Mutating an antibody Fv against a bacterial peptidyl-prolyl isomerase

The target was a bacterial peptidyl-prolyl cis-trans isomerase, possibly a single domain of the full enzyme. Its sequence was: MSTDNVDELQVIDHTQGEGDEAVSGKSIVVHYSGWLYDEVGTDNKGSKFDSSLDRNDPFSFVLGAGMVIKGWDQGFAGMKVGGKRTLIIPADMGYGAAGAGGVIPPNATLVFEVELLEVRG

The site combined a hydrophobic loop, a glycine-rich loop and several charged side chains. The binder was an antibody Fv that began as: VH: QVQLQQSGAELVRPGTSVKISCKASGYSITEAAMGWVKQRPGHGLEWIGDIFAASGNTNYNEKFKGKATLTADTSSSTAYMQLSSLTSEDSAVYFCATHGPRHNYWGQGTTLTVSS VL: DIQMTQSSSSFSVSLGDRTTITCKASEDISKLLAWFQQKPGNAPRLLISGASTLKTGVPSRFSGSGSGKDYTLSITSLQTEDVATYYCQQDLSLPFTFGGGTKLEIK

The predicted pose of the binder on its target:
């Protein structure tokens, strides 16, 4: 389970945004899709567990406030509006040994594709 | 089906403490931050704070620092709020509520009456 | 802290009418505004987030609008189940704050 060699947050930029920058203490509005990490899967994607795009319902949160997993608080920092990233999040920056319900098992590495829509405040 | 089940009503004396529980079923409390809200007639709704059980991180409204303490037990999927040094101003209905992208659920409320 | 003001504490309305509830923030909240419905004896229910995003399962007769400091909740063709108290909340910055509530009553 923890032999996937993902031991730190990996940030892969696909599109550099040109708008406002996501900084700690500001509210941000995002789209995301999340998968379990699969070392041999296409783009390291295993089972999809959530997507704000599937609901057409962007999510907002106060960046750096610890209201989301650490991989998000760190992974969105420095993004600019219009930006798109892949975040590969080791378990200790995700949901750790506890996991999240029946969809994220204990000690899971996660893959997120994220888009920064707005920085507010 | 997701439910937040809160502990029952409390009638307590000033100067004591109380601990209100909020048990999640149909999901794990690690999935989203759990907020707490106070409701008094004539004072509306007040956000007390939140806890993200996956990390243990808490945020408090400054008005409630020293009054409220938020904790969580991930193994039982239960969040707790302890209120200390109770006065009649603490008499209210208290709600737990999820604060996350898919989680807009509220507990049924816990009525606290502080009577001298 | 950001103060949220709902200037009307109650309205008397007729079934089938259109009604509008207003909410004013003390500073620009960039559409980070939610609307909640609360019926007597129940917890609040989230109706709208992001000023205008209608949540799943909420009837389409509800809509939200606004920007900057000024926001509105509209209910067209009022139904008996819409009799409730409505609260706005800003979620731009901590501490999150609520308006004082607007109670709808049937004439």
């Amino acid at each position: 389970m923890s032999t996937d060699n993902v031991d730190e947050l990996q940030v892969i930029d696909h599109t550099q945004g040109e708008g406002d920058e996501a900084v700690s203490g500001k509210s941000i509005v995002v789209h995301y899709s999340g998968w379990l990490y699969d070392e041999v899967g296409t783009d390291n994607k295993g089972s999809k567990f959530d997507s704000s795009l599937d609901r057409n319902d962007p999510f907002s949160f106060v960046l750096g406030a610890g209201m989301v997993i650490k991989g998000w608080d760190q992974g969105f920092a420095g993004m600019k509006v219009g930006g798109k990233r892949t975040l590969i999040i080791p378990a200790d920056m995700g949901y750790g040994a506890a996991g999240a319900g029946g969809v994220i098992p204990p000690n899971a590495t996660l893959v997120f594709e994220v888009e920064l829509l707005e920085v507010r405040g | 089906q997701v439910q937040l089940q809160q502990s029952g009503a409390e009638l307590v004396r000033p100067g004591t403490s109380v601990k209100i529980s909020c048990k999640a079923s149909g999901y794990s409390i690690t999935e989203a931050a759990m907020g707490w809200v106070k409701q008094r007639p004539g004072h509306g709704l007040e956000w007390i704070g939140d806890i993200f059980a996956a990390s243990g991180n808490t945020n408090y409204n400054e008005k409630f620092k020293g009054k409220a303490t938020l904790t969580a037990d991930t193994s039982s999927s239960t969040a707790y709020m302890q209120l200390s040094s109770l006065t009649s101003e603490d008499s209210a209905v208290y709600f737990c509520a999820t604060h996350g992208p898919r989680h807009n659920y509220w507990g049924q409320g816990t009525t606290l009456t502080v009577s001298s | 802290d950001i103060q949220m003001t709902q200037s009307s504490s109650s309205f008397s309305v007729s079934l089938g009418d259109r009604t509008t509830i207003t909410c004013k923030a003390s500073e620009d909240i960039s559409k980070l505004l939610a609307w909640f419905q609360q019926k007597p004896g129940n917890a609040p229910r989230l109706l709208i987030s992001g000023a205008s995003t209608l949540k799943t399962g909420v009837p389409s007769r509800f809509s939200g609008s606004g920007s900057g400091k000024d926001y509105t909740l509209s209910i067209t063709s009022l139904q008996t189940e819409d009799v409730a108290t409505y609260y706005c909340q800003q979620d731009l910055s901590l501490p999150f704050t609520f308006g004082g509530g607007t109670k709808l009553e049937i004439k």

Residues are numbered sequentially along each chain, not by an antibody scheme, and binder residues are labelled VH or VL. No experiment stands behind the structures or binding outcomes described here; all were computed.

In the starting model, VH D50, F52 and H99 and VL F96 gathered around target M67. CDR-H1 met target G99 to G101, CDR-L1 lay against target R120, and salt bridges joined VH R102 to target D50 and VL K55 to target D57. Each mutant was made from, and compared with, the best design so far, called the parent sequence.

1. The VH E31R mutant was predicted to bind far less strongly. The glutamate had rested against target A100 and hydrogen-bonded to the backbone of G101. The mutant could not be placed reliably, so its contacts were unknown, but a longer side chain of opposite charge may have fitted this glycine-rich loop poorly. The parent sequence was kept.

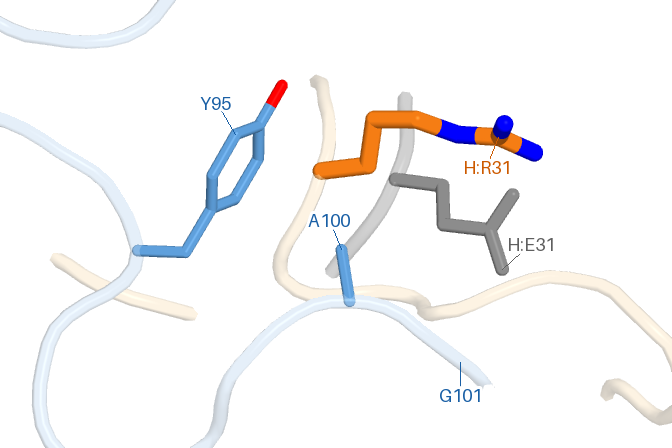
VH E31R overlaid on the parent pose, with the old side chain gray, the new one orange and target Y95, A100 and G101 blue. These views use one predicted model apiece and draw its polar contacts as dashes; the discussion ignores those that don't recur across predictions.

2. Upon VH F52P/N59F, the complex was predicted to form far less readily. VH F52 had covered target M67, V68 and I69, while VH N59 had hydrogen-bonded to the backbone of target A65. No dependable pose emerged. Proline removes the aromatic surface and constrains the loop, and phenylalanine lacks asparagine's hydrogen-bonding group, so either could have been responsible. Both were dropped.

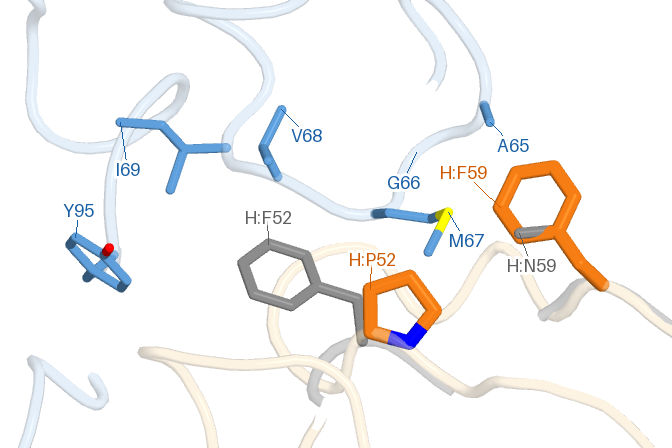
VH F52P/N59F overlaid on the parent pose, with target A65 to I69.

3. Predicted binding after VH F52L/VL K31V remained comparable, and the parent sequence stayed. Leucine still touched target M67 and V68 but no longer I69, and VL 31 only grazed target R120 with either side chain. Elsewhere, VH S28 gained contact with target A100, and VH R102 lost contact with the like-charged target R55. A smaller hydrophobic residue seemed tolerable at VH 52, at least in this pairing.

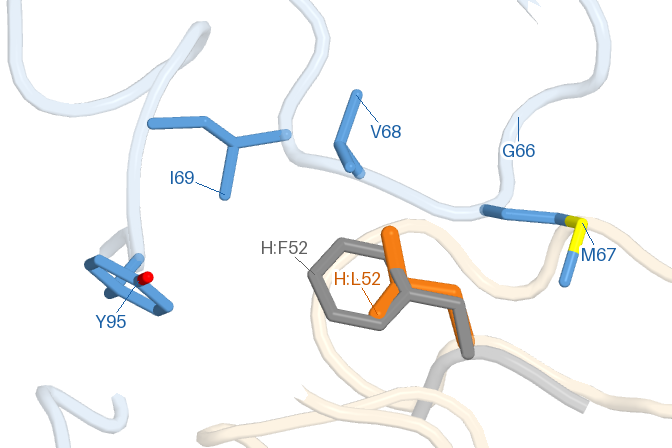
VH F52L beside target M67, V68 and I69.

4. The VH N59I/VL L32I mutant was expected to bind far less strongly and was discarded. Isoleucine could not reproduce the side-chain hydrogen bond from VH N59 to target A65, and at VL 32 it moved branching closer to the backbone, where leucine had leaned on target R120. Without a trustworthy pose, the cause stayed uncertain.

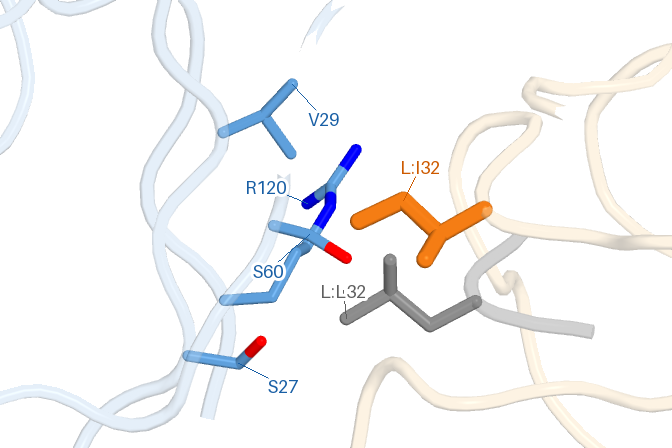
VL L32I near target S27, V29, S60 and R120.

5. Upon VH S55D/N57R, the modelled complex formed more readily, and this mutant became the parent sequence. The serine had only brushed target G66, whereas aspartate lay against target K70. The asparagine's hydrogen bonds to the backbone of target A65 and G66 gave way to an arginine that touched G66 and K70, hydrogen-bonded to the V68 backbone and formed a salt bridge with D73. Matching the charges on this target helix probably helped, although neither mutation was tested alone.

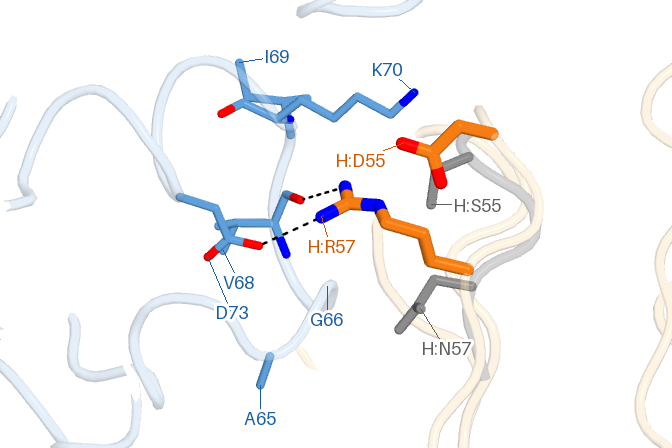
VH S55D/N57R with target G66, V68, K70 and D73.

6. Computed binding after VH F52Y/P101S deteriorated sharply, so neither mutation was kept. Tyrosine preserved the contacts with target M67, V68 and I69 and added a hydrogen bond to the I69 backbone. Serine, however, scarcely reached target F59, where proline had nestled against both Y32 and F59. VH A33 and D50 also lost contact with target M67. The lost packing may have outweighed the new hydrogen bond.

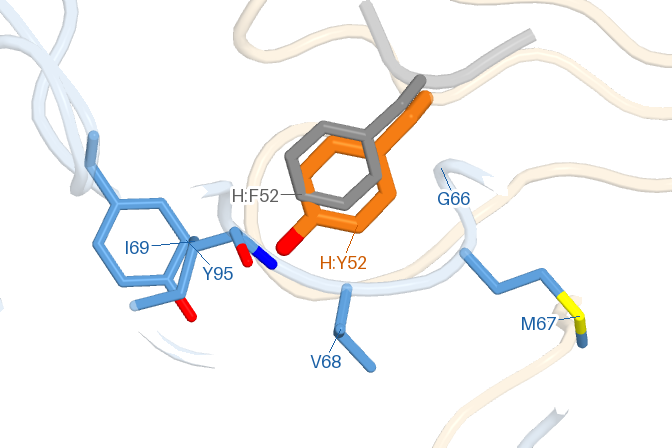
VH F52Y beside target M67, V68 and I69.

7. The VH A33I/VL F96Y mutant was predicted to bind much more weakly and was set aside. Both original residues had touched target M67, and VL F96 had also met target V62. The mutant had no convincing pose. Extra bulk or a buried hydroxyl may have been hard to accommodate around the methionine.

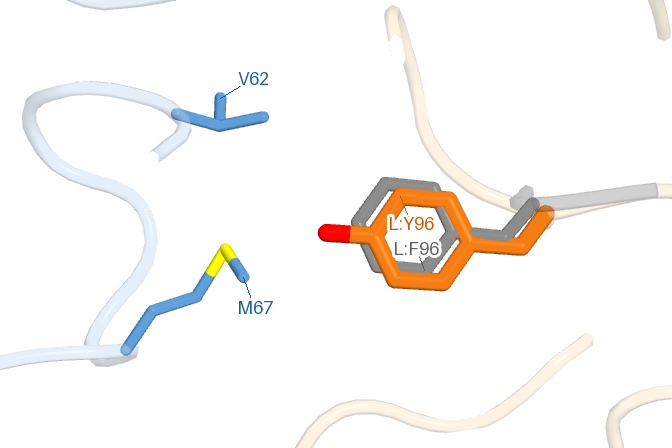
VL F96Y with target V62 and M67.

8. Upon VH D55F/R57F, the complex was expected to form far less readily, and no reliable placement was found. Phenylalanines could supply neither the negative charge beside target K70 nor the arginine's bonds to target V68 and D73. This suggested that the patch favored polar partners over hydrophobic bulk. The charged pair stayed.

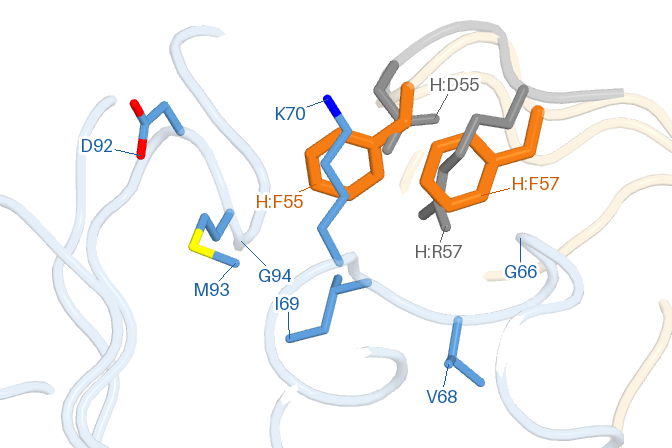
VH D55F/R57F overlaid on the parent pose, with target G66, V68, I69 and K70.

9. Predicted binding after VH S28P/VL L94P deteriorated greatly, and the mutant was dropped. At VH 28, a faint contact with target G101 became fuller packing against A100 and G101, while VL 94 lost its glancing contact with target A65. VH E31 also lost its packing against target A100, as did VH A33 against target M67. Proline restricts the backbone, so even these peripheral mutations may have distorted their loops.

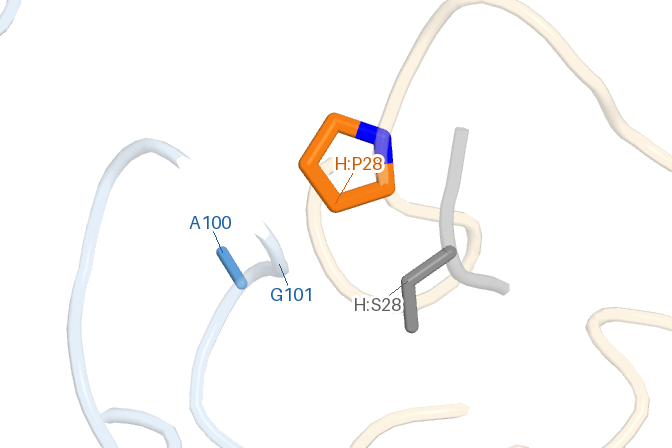
VH S28P next to target A100 and G101.

10. The VH F52W/VL L92H mutant was computed to bind far less strongly. Tryptophan retained target M67, V68 and I69. Histidine kept the leucine's contacts with target S27 and R120, exchanging packing against G121 for a hydrogen bond to its backbone. VH T30 even gained contact with target A98, and VH D55 a salt bridge with target K70. These contacts did not explain the decline, and the parent sequence stood.

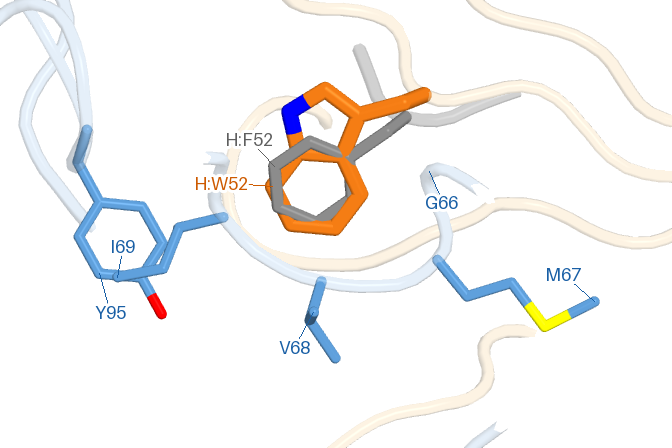
VH F52W beside target M67, V68 and I69.

11. Upon VL L32R, the modelled complex formed about as readily. Like leucine, arginine lay along target R120, and it added hydrogen bonds to target S27 and S60. Those gains may have been cancelled by placing positive charges together and by losing the hydrogen bond between the VL L92 backbone and target S27. The mutation was not carried forward.

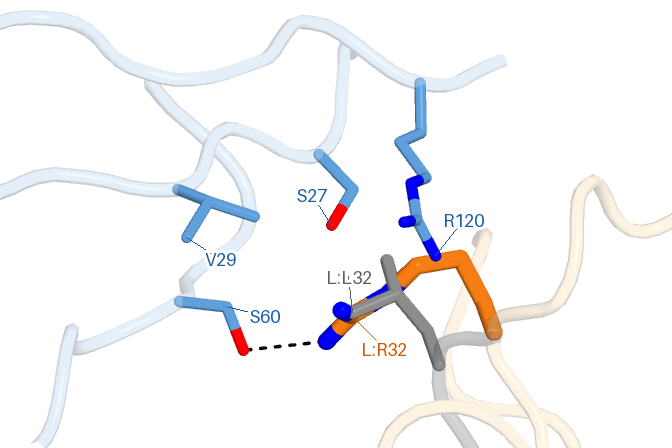
VL L32R with target S27, S60 and R120.

12. Predicted binding after VL K31Q/K55R improved, and both mutations entered the parent sequence. Glutamine at VL 31 skimmed target R120 just as lysine had, and arginine at VL 55 maintained the salt bridge with target D57. Arginine can pair broadly with a carboxylate, but the unchanged contacts revealed neither the cause of the gain nor which mutation supplied it.

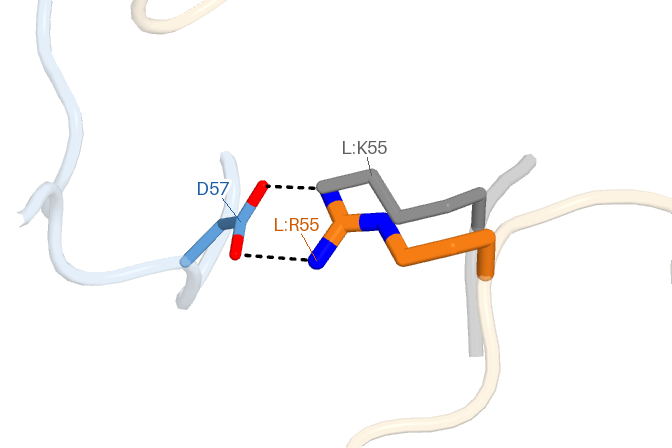
VL K55R with target D57.

13. The VH T30N/F52I mutant was expected to bind far more weakly and was not retained. Asparagine kept the threonine's hydrogen bond to the target G99 backbone and also touched A100. Isoleucine held target M67 and V68 but traded I69 for G66, and VH D50 lost contact with target M67. Since leucine had given up I69 without a net penalty, that loss alone seemed an insufficient explanation.

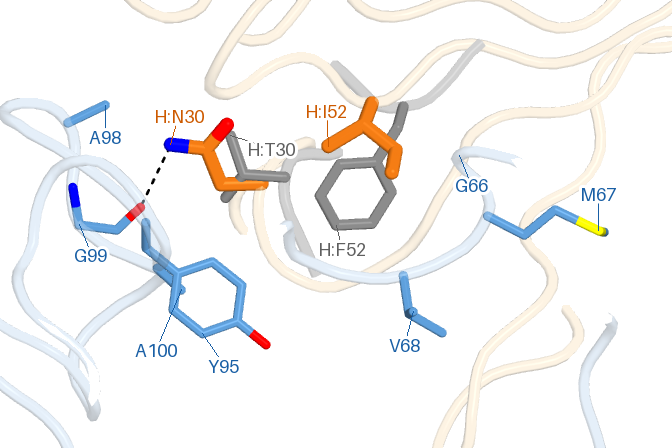
VH T30N/F52I with target G66, M67, V68, G99 and A100.

14. Upon VH N59M/VL L92Y, the complex was predicted to form far less readily, leaving the parent sequence unchanged. Tyrosine reproduced the leucine's contacts with target S27, R120 and G121. Methionine replaced the hydrogen bond to the target A65 backbone with packing against A65 and M67. Phenylalanine, isoleucine and methionine at VH 59 had all accompanied large declines, suggesting that this bond mattered, though each came with a second mutation.

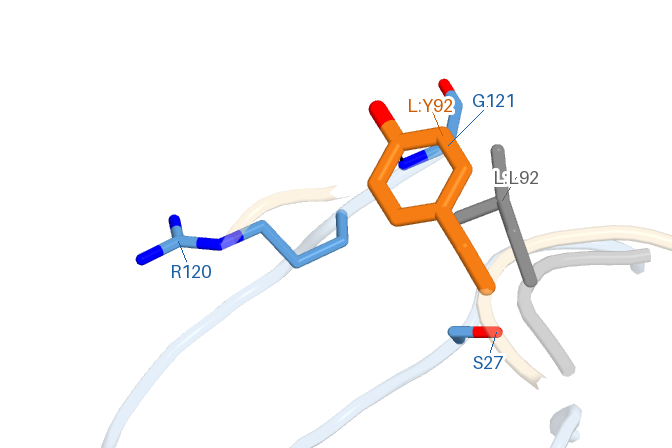
VL L92Y near target S27, R120 and G121.

15. Computed binding after VH E31V/P101R deteriorated steeply, and both were rejected. Valine lost the glutamate's contact with target A100. Arginine kept target F59 but exchanged the proline's contact with Y32 for packing and a hydrogen bond at S60. The pose shifted, bringing VH Y27 against target Y95, A100 and V103. Meanwhile VH T30 lost its bond to target G99, and VH D50 and R102 lost their packing against target M67 and D50, respectively. The new contacts apparently failed to compensate.

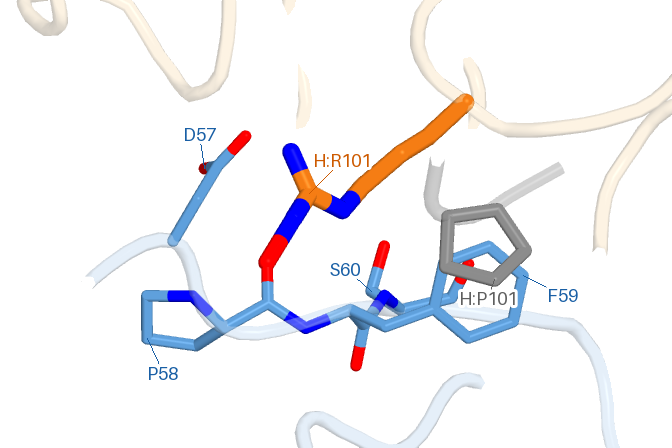
VH P101R with target D57 to S60, the parent binder overlaid on the new pose.

16. The VL L32G mutant was predicted to bind far more strongly and became the parent sequence. Leucine had pressed against target R120, which glycine hardly reached. VL S30 gained a hydrogen bond to the backbone of target G121, while the VL L92 backbone lost its bond to target S27. Removing the side chain may have let CDR-L1 settle against the target in a way that leucine, isoleucine and arginine did not allow.

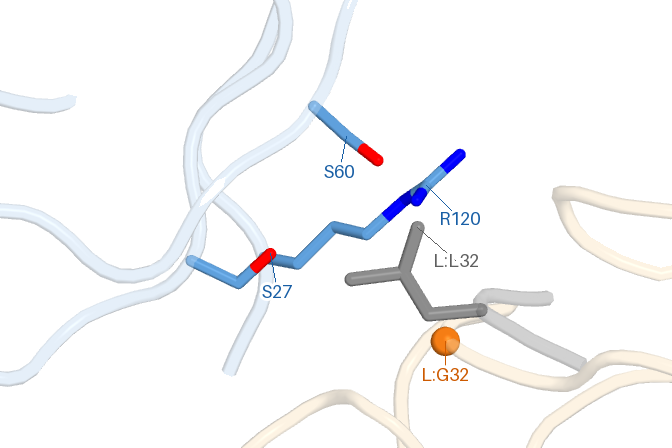
VL L32G with target S27, S60 and R120.

17. Upon VH T30D, the modelled complex formed less readily, so threonine stayed. Aspartate touched target A100 but lost the hydrogen bond to the G99 backbone, plausibly because a carboxylate cannot donate one as threonine and asparagine can. VH A54 and T74 also parted from target Y95 and A98, respectively, although the VH P101 backbone gained a hydrogen bond to target R55.

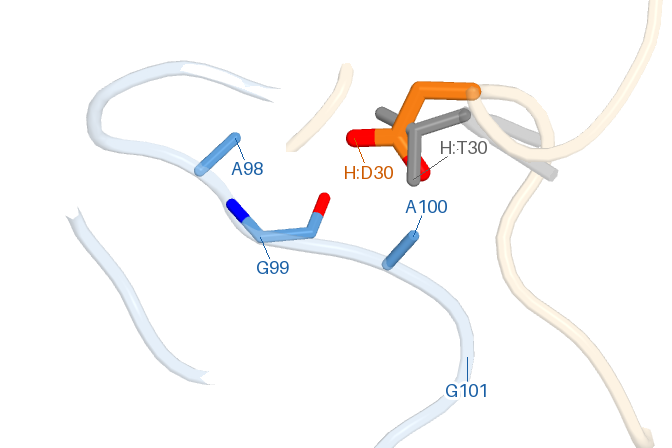
VH T30D beside target A98 to G101.

The best design overall was mutant 16, which carried VH S55D/N57R and VL K31Q/L32G/K55R and was predicted to bind far more strongly than the starting Fv, with a confidently modelled interface. Its sequence was: VH: QVQLQQSGAELVRPGTSVKISCKASGYSITEAAMGWVKQRPGHGLEWIGDIFAADGRTNYNEKFKGKATLTADTSSSTAYMQLSSLTSEDSAVYFCATHGPRHNYWGQGTTLTVSS VL: DIQMTQSSSSFSVSLGDRTTITCKASEDISQGLAWFQQKPGNAPRLLISGASTLRTGVPSRFSGSGSGKDYTLSITSLQTEDVATYYCQQDLSLPFTFGGGTKLEIK

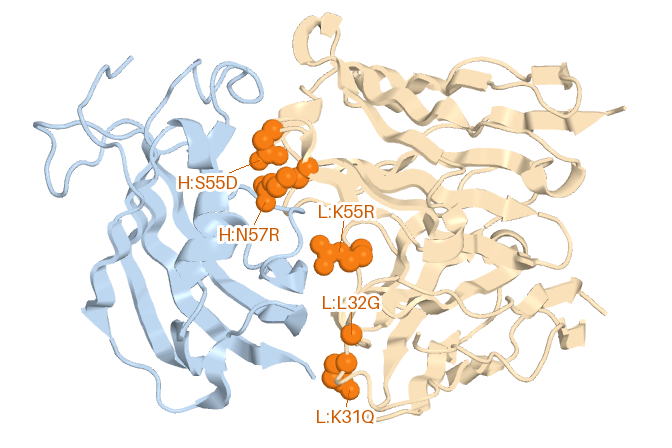
The final complex, with the target pale blue, the binder pale orange and side chains that differ from the start as orange spheres.

Against this target, the predictions favored a close fit around target M67, supplied by VH A33, D50, F52 and H99 and VL F96. VH 52 suited phenylalanine or perhaps leucine, and VH P101 provided a compact nonpolar surface for target Y32 and F59. Around this core, they favored complementary charges: VH D55 and R57 facing target K70 and D73, VH R102 facing target D50, and VL R55 facing target D57. Small hydrogen-bonding side chains at VH 30 and 59 suited the target backbone at G99 and A65. The clearest single gain came from glycine at VL 32, near target R120.

The predictions disfavored arginine at VH 31 and aspartate at VH 30. On the weaker evidence of paired mutations, they also disfavored new loop prolines, added bulk around target M67, aromatic residues at VL 92, replacement of VH P101, and hydrophobic residues at VH 55, 57 and 59.